Scientist: What surface does this minibinder cover on its target, the DNA recombination protein RuvA from Syntrophoarchaeum?

Colleague: A mostly helical one, where hydrophobic side chains lie among charged ones. Two binder helices rest against it. All structures and outcomes here are computed, and none has been confirmed by experiment.

Scientist: Here is the target sequence: MIAHIRGRIEDLNEDSVVIDVGGVGYRVLVPGRIIDSIGEIGDEVKLLTHLQVKEDEMVLYGFLNHDELEIFQALIAISGVGARIALSVLSTLRPDELRSAIFEGDLEKLTSVKGLGKKTASRIVLELGEKLVRRVTLPEGFNDAIEGLVALGYSRNDAEKAVKRVLDERGTNVGVEDIIKDGLKHLTSKTR

And the starting binder: SDKEKIKILRRLIRIVNLVRYILMNSKSISPETKERINEEIRSILKLLLEMYIIVMEEEEEENQ

Computed backbone of the complex, before any changes:
């Protein structure tokens, strides 16, 4: 419904901003982490918004970019994750930190977020891993593949040898996906 | 130890997430097959996460 708010900052709190738009002040709740990035009183700002409508309240949530908005919307879609928990997650973790925690299954990092318990953190890893992992920033080139193999339990030396072997066999036009796929296939064939 | 068990469980979760990454980016697998395999991946992840929570709770009890 309301996709963004653009206007002049009239007030700032720990987790909210009031934006004046033609004489109308809109209170927008934001992750506390981004308050210092929004600007100062008197500055022009544009926030991407999510409007939550309940029977007895309407609340605007605001973000600096589409990545944060998309993560917020994905979080609140999970059973047991409301807007308060989603803001707490985004107040504690940058988008890339959240993706890494989900990818690595780092429940301890997730449960460090205020109000986020073990079961809810587990649900986040389970439900968002499918949706958010495609945007994980992996190290480029050899480093991406090597780090993946080290995460699988190979020594760095063995991982480097494996990556070189794949490149020797398939040439330099091998993507990171193929290198990881070959490493996973190798582990699967050794266990079965 | 409980810390070693958590380390192993995180490695397994990371491996399963790598498999999911490869699956979702594959061009040779049909959408129907992707969905079926993804349900199996989801079941495995659920089990690993349940074991992880159990080990976390055991570690907390030992540290009391």
């Amino acid at each position: 419904m309301i996709a963004h708010i653009r206007g002049r900052i009239e007030d700032l709190n720990e987790d909210s901003v009031v934006i004046d738009v033609g004489g109308v002040g809109y209170r927008v709740l934001v992750p506390g982490r981004i308050i210092d990035s929004i600007g100062e009183i008197g500055d022009e700002v544009k926030l991407l918004t999510h409007l939550q409508v309940k029977e007895d309240e309407m609340v605007l949530y605001g973000f600096l970019n589409h990545d944060e908005l998309e993560i917020f919307q994905a979080l609140i879609a999970i059973s047991g994750v409301g807007a308060r928990i989603a803001l707490s997650v985004l107040s504690t973790l940058r988008p890339d930190e959240l993706r890494s925690a989900i990818f690595e299954g780092d429940l301890e990092k997730l449960t460090s977020v205020k109000g986020l318990g073990k079961k809810t953190a587990s649900r986040i890893v389970l439900e968002l891993g499918e949706k958010l992992v495609r945007r994980v920033t992996l190290p480029e080139g050899f480093n991406d593949a090597i780090e993946g193999l080290v995460a699988l339990g190979y020594s760095r030396n063995d991982a480097e040898k494996a990556v070189k072997r794949v490149l020797d066999e398939r040439g330099t036009n091998v993507g990171v996906e193929d290198i990881i796929k070959d490493g996973l296939k190798h582990l699967t064939s050794k266990t079965r | 130890s409980d810390k070693e068990k958590i380390k192993i469980l995180r490695r397994l979760i990371r491996i399963v997430n790598l498999v999911r990454y490869i699956l979702m980016n594959s061009k040779s697998i049909s959408p129907e097959t992707k969905e079926r395999i993804n349900e199996e991946i989801r079941s495995i992840l659920k089990l690993l996460l349940e074991m992880y929570i159990i080990v976390m709770e055991e570690e907390e009890e030992e540290n009391q």

Each mutant is compared with the parent, the best design so far. What does K46R do in the binder's second helix?

Colleague: It is predicted to be neutral. Lys46 only grazes the target's Leu126, and arginine leans on it more fully, to no evident benefit. Lysine stays.

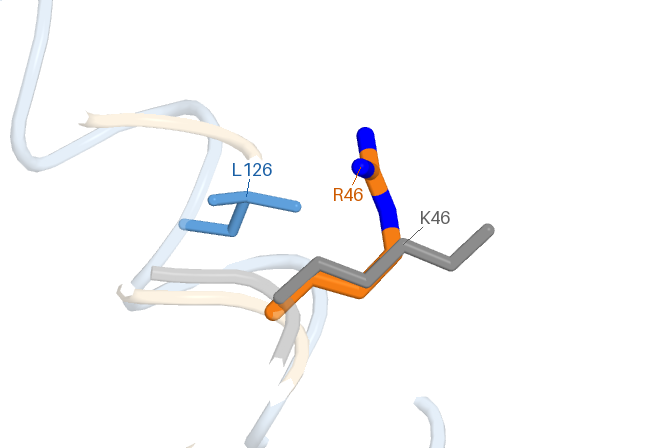
K46R beside the target's Leu126, with the old side chain gray, the new one orange and target residues blue. Each close-up shows one of several predicted models, with close polar atoms joined by dashes; the text follows the consensus of the predictions, so the two can differ.

Scientist: And L49V, a turn further along?

Colleague: That ranks worse. Leu49 nestles among the target's Leu107, Ser122, Val125 and Leu126, whereas valine reaches only Ser122. The binder's Arg42 and Leu45 also lose Leu126. Valine is probably too short for this hydrophobic patch, so leucine stays.

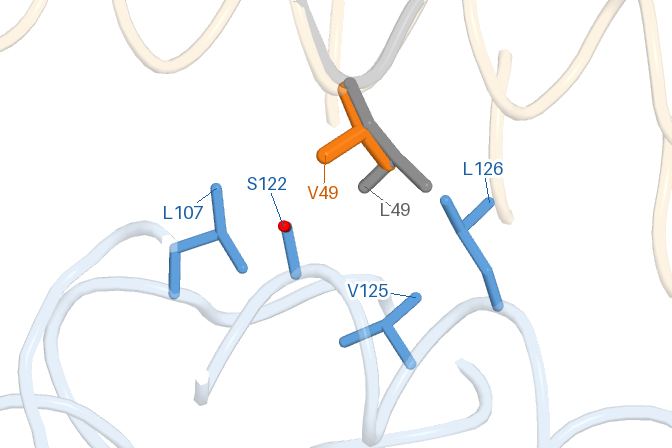
L49V with the target's Leu107, Ser122, Val125 and Leu126.

Scientist: What about L12R/N17H/Y21I, in the first helix?

Colleague: It ranks better and becomes the parent. Ile21 retains tyrosine's contacts with the target's Val133 and Leu138, adding Phe103 and Val136. His17 preserves asparagine's hydrogen bond to the Phe103 backbone, and position 12 has no steady partner before or after. The pose shifts, bringing the binder's Val19 against the target's Leu152. Broader hydrophobic contact may help, but no single mutation can take the credit.

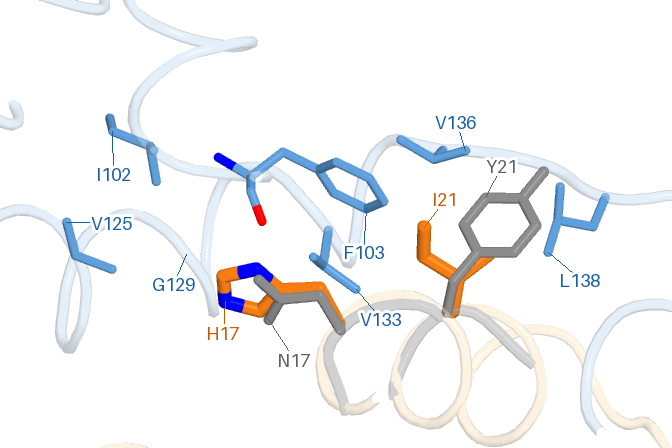
Y21I and N17H amid target residues including Phe103, Val133, Val136 and Leu138.

Scientist: How does R10E/I44T/E57W compare?

Colleague: Predicted binding is weaker, so it is dropped. Arg10 forms salt bridges with the target's Glu104 and Asp106, while glutamate puts a negative charge near Asp106 and Glu108. In the second helix, Thr44 finds the target's Leu184 and Thr188, and Trp57 maintains contact with its Lys118. Repulsion is a plausible cause, though untested alone.

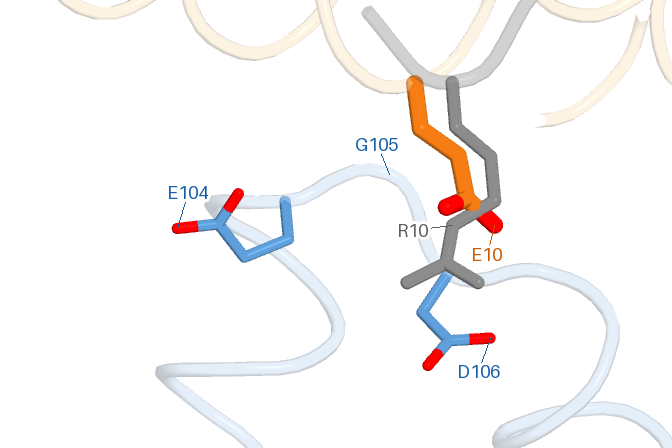
R10E near the target's Glu104, Gly105 and Asp106.

Scientist: And V19L/I21M/I53R?

Colleague: A large predicted loss, and the parent stands. Leu19 abandons the target's Leu152 for Ile180, Gly183 and Leu184. Met21 keeps isoleucine's partners, while Arg53, in the second helix, lies against the target's Lys118 and Lys119. Either the displaced contact or the crowding of positive charges could be responsible.

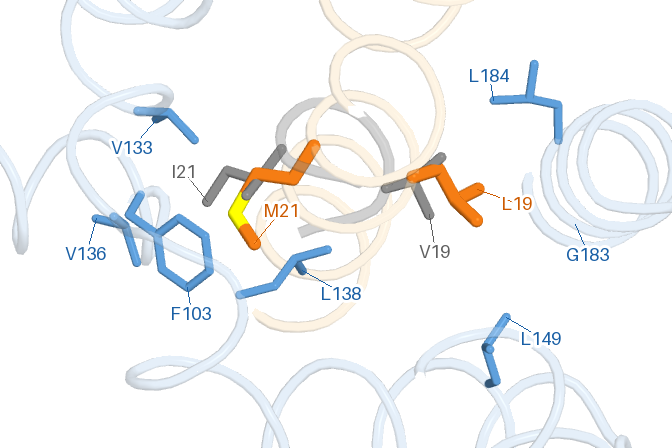
I21M and V19L with target residues including Phe103, Val133, Gly183 and Leu184.

Scientist: What happens with K27E, in the loop between the binder's helices?

Colleague: The ranking hardly moves. Neither side chain has a steady target contact, which may be why reversing the charge matters little. The binder's His17 gains a hydrogen bond to the backbone of the target's Ile102, but the mutation isn't kept.

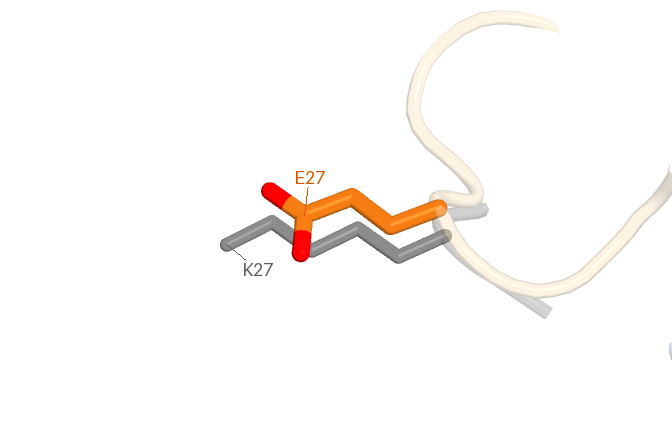
K27E, with no target residue near enough to draw.

Scientist: And I41V/L49F, in the second helix?

Colleague: It is strongly disfavored by the calculation and discarded. The complex cannot be placed reliably, so the new contacts are unknown. Ile41 has no steady partner in the parent, which makes me suspect that phenylalanine is too bulky for leucine's site.

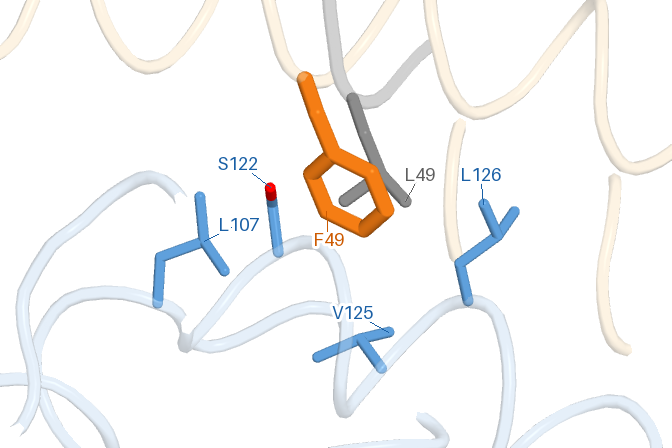
L49F with the target's Leu107, Ser122, Val125 and Leu126.

Scientist: What does R10K/R20Y/E59N give?

Colleague: About the same rank, so the parent is unchanged. Lys10 keeps the salt bridge to the target's Asp106 but loses Glu104. Tyr20 remains on the target's Glu130 and trades Val133 for Arg134, while Asn59 removes a negative charge near its Glu108. In a shifted pose, the binder's Arg11 and Arg14 pair with the target's Glu147 and Asp144. Gains and losses may cancel.

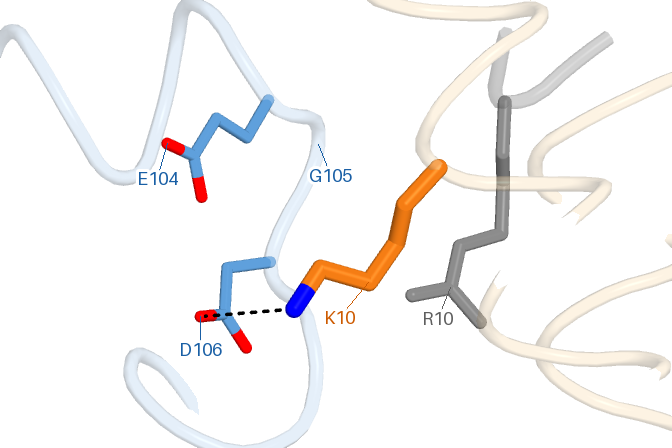
R10K near the target's Glu104, Gly105 and Asp106.

Scientist: How about I15Y/L48T/L49S?

Colleague: It ranks far worse and is set aside, with no trustworthy pose. In the parent, Ile15 touches the target's Ala151 and Leu152, and Leu48 has no steady partner. Tyrosine might crowd the first helix's contact, while a small polar serine would leave Leu49's hydrophobic site poorly filled.

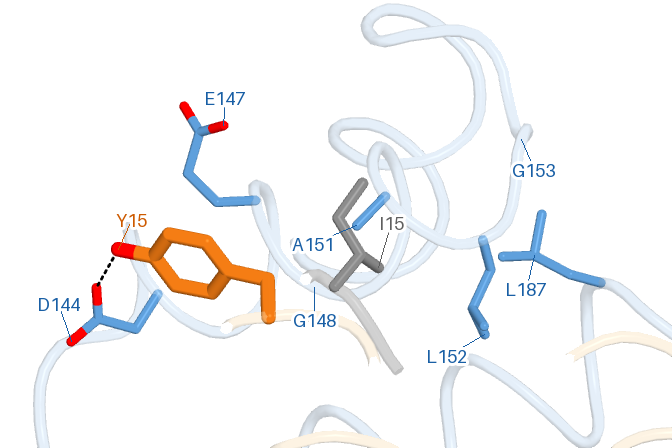
I15Y with target residues including Gly148, Ala151 and Leu152.

Scientist: And R10E/I22T/E57M?

Colleague: Predicted binding is much weaker, and it isn't kept. The binding position is too uncertain to read contacts from. The parent's Ile22 lies against the target's Asp144, Gly148 and Ile180, and threonine offers less hydrophobic surface. Arg10's salt bridges are forfeited too, and Glu57, beside the target's Lys118, loses its charge. Their shares can't be separated.

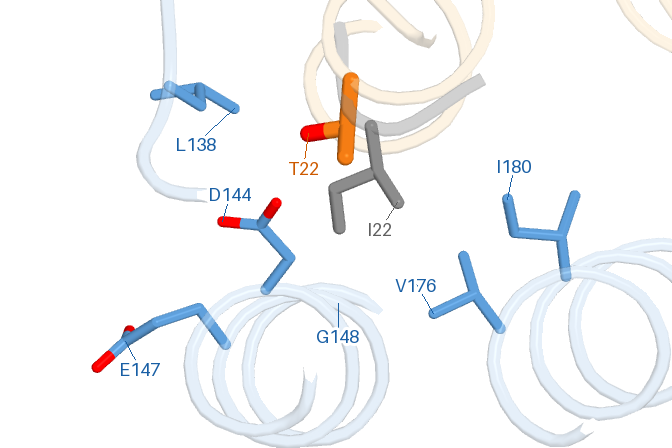
I22T laid onto the parent's pose, with target residues including Asp144, Gly148 and Ile180.

Scientist: What about S28K, in the binder's loop?

Colleague: A predicted gain, and it is carried forward. Ser28 brushes the target's Val176 and Glu177, yet lysine has no steady contact, so local interactions don't explain it. The pose shifts: the binder's Arg14 forms a salt bridge with the target's Asp144, Leu18 also reaches Asp144, and Ile21 leaves the target's Phe103 and meets Glu177. The benefit may be indirect.

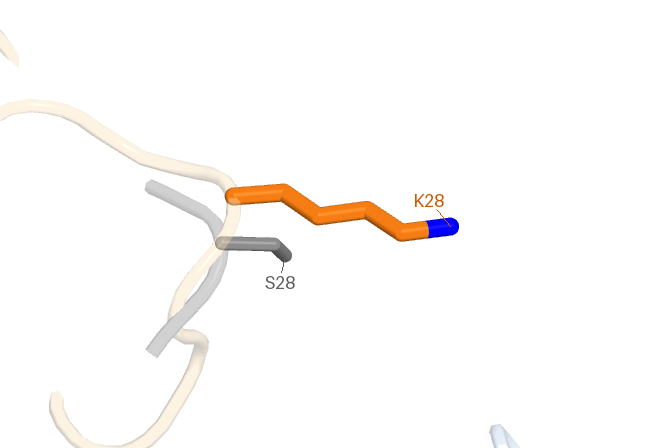
S28K, with no target residue near enough to draw.

Scientist: And V19I, in the first helix?

Colleague: The calculation is indifferent to it. Isoleucine keeps valine's contact with the target's Leu152 and adds Ala151. The extra carbon seems tolerated, but the parent retains valine.

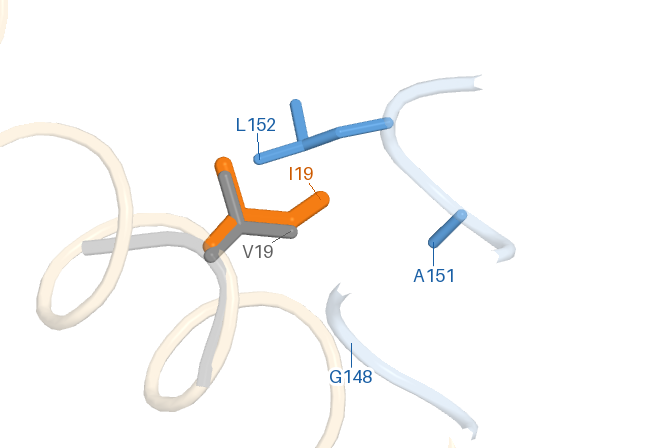
V19I with the target's Gly148, Ala151 and Leu152.

Scientist: What does L18M do next door?

Colleague: It is predicted to be deleterious, so leucine stays. Methionine still touches the target's Phe103 but leaves Asp144 for Leu138 and Pro139. The binder's Ile21 loses the target's Glu177 and Ile180, and Ile22 loses Gly148. The longer, flexible side chain may seat the helix differently.

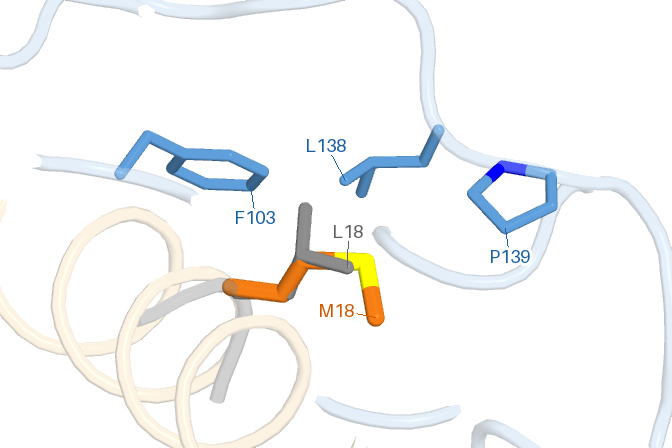
L18M with the target's Phe103, Leu138 and Pro139.

Scientist: And R10K/R11E/I13S, earlier in that helix?

Colleague: This one ranks worse and is dropped. Lys10 preserves the salt bridge to the target's Asp106, but Glu11 forfeits arginine's bridge to Glu147, and Ser13 touches the target's Glu104 instead of Gly105. The pose shifts, and the binder's Arg14 and Leu18 both lose the target's Phe103. R10K appeared in a neutral mutant, so I suspect the other two, without proof.

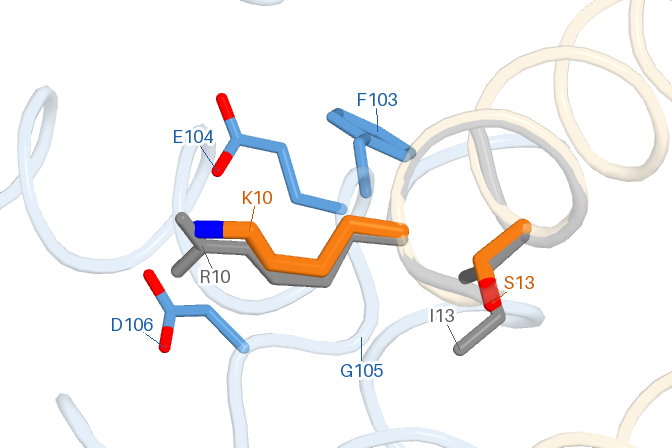
R10K and I13S with the target's Phe103, Glu104, Gly105 and Asp106.

Scientist: How does V19L/L49H/E57L fare?

Colleague: The calculation heavily disfavors it, and the parent holds. No dependable pose emerges. Polar histidine seems a poor match for the target's Leu107 and Val125, and leucine at 19 may disturb the contact with its Leu152. Glu57 only skims the target's Lys118 in this parent, so it probably matters less.

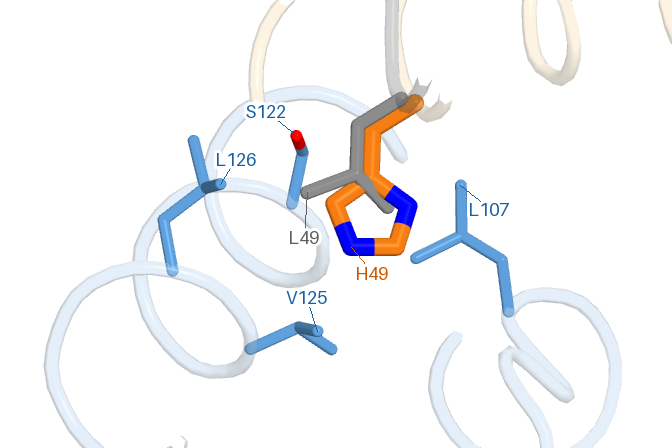
L49H with the target's Leu107, Ser122, Val125 and Leu126.

Scientist: And L18I/V19I?

Colleague: Predicted binding is stronger, making this the parent. Ile18 keeps the target's Phe103 and Asp144 and adds Val176, while Ile19 touches Ala151 as well as Leu152. The binder's Ile53 gains the target's Leu107, though Tyr52 loses a hydrogen bond to that residue's backbone. V19I alone is neutral on the same parent, which points to L18I, alone or in partnership. Branching near the backbone may fit this spot better.

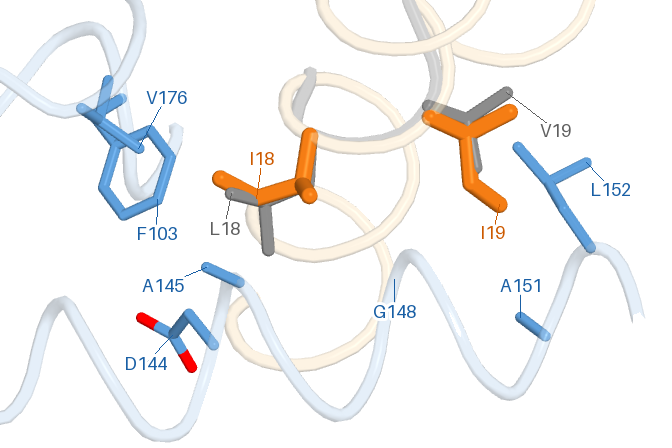
L18I and V19I with target residues including Phe103, Asp144, Ala151, Leu152 and Val176.

Scientist: What about I13L/I19L/I21V?

Colleague: It ranks much worse and isn't adopted. In a shifted pose, Leu13 keeps the target's Gly105 but loses Glu104, Leu19 trades Ala151 and Leu152 for Leu184, and Val21 moves from Glu177 and Ile180 to Val133, Val136 and Leu138. The binder's Arg14 also loses its bridge to the target's Asp144. All three remain hydrophobic, so shape probably matters.

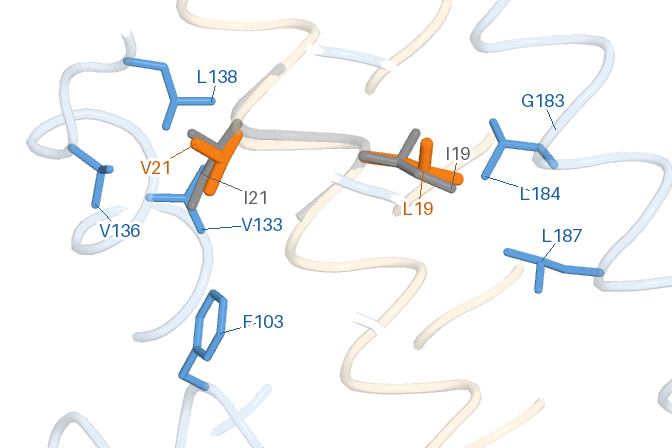
I21V and I19L with target residues including Val133, Val136, Leu138 and Leu184.

Scientist: And N38D/K46P/M56A, in the second helix?

Colleague: The predicted loss is large, so it is discarded. Asp38 brings a negative charge near the target's Glu130. Pro46 scarcely reaches its Leu126, and proline tends to disrupt helices. Ala56 retains the target's Glu108 but loses methionine's contacts with Leu107 and Lys118, and the binder's Glu60 no longer pairs with Lys118. Any of these could contribute.

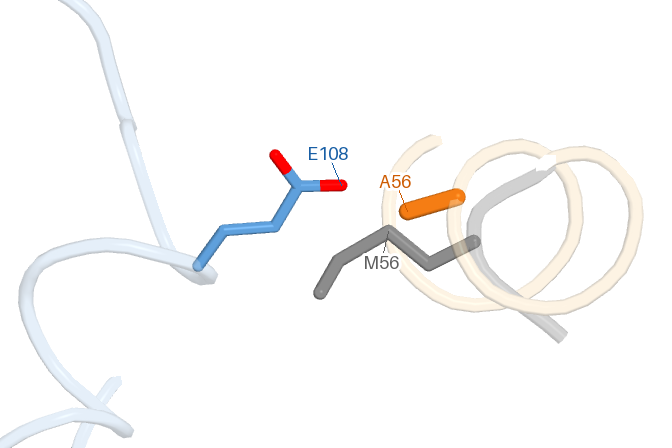
M56A beside the target's Glu108.

Scientist: Which design comes out best overall?

Colleague: The one carrying L12R/N17H/L18I/V19I/Y21I/S28K. It ranks far better than the start, and its interface is predicted with confidence.

Its sequence is: SDKEKIKILRRRIRIVHIIRIILMNSKKISPETKERINEEIRSILKLLLEMYIIVMEEEEEENQ

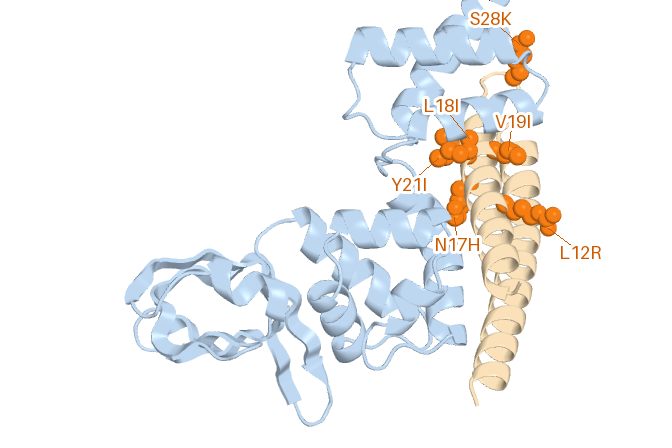
The final complex, with the target pale blue, the binder pale orange and side chains differing from the start as orange spheres.

Scientist: So what does this target want from a binder?

Colleague: The predictions favor well-fitted hydrophobic side chains on both helices. The clearest case is leucine at binder position 49, against the target's Leu107, Val125 and Leu126, with Ile53 and Met56 extending the contact. On the first helix, they favor isoleucine at 18 by the target's Phe103 and Val176, and valine or isoleucine at 19 by Leu152. The best design also sets Ile21 and Ile22 against the target's Ile180, with His17 hydrogen-bonded to the Phe103 backbone.

Around these, charges are mostly complementary: binder positions 10, 14 and 42 are positive, facing the target's Asp106, Asp144 and Glu127, while the binder's Glu60 meets the target's Lys118. Lysine at binder position 28 is favored despite lacking a steady partner.

The predictions argue against valine at 49 and methionine at 18. On evidence from combined mutations only, they also discourage aromatic or polar residues at 49, leucine at 19, threonine at 22, proline within the second helix, and acidic residues facing the target's acidic patches.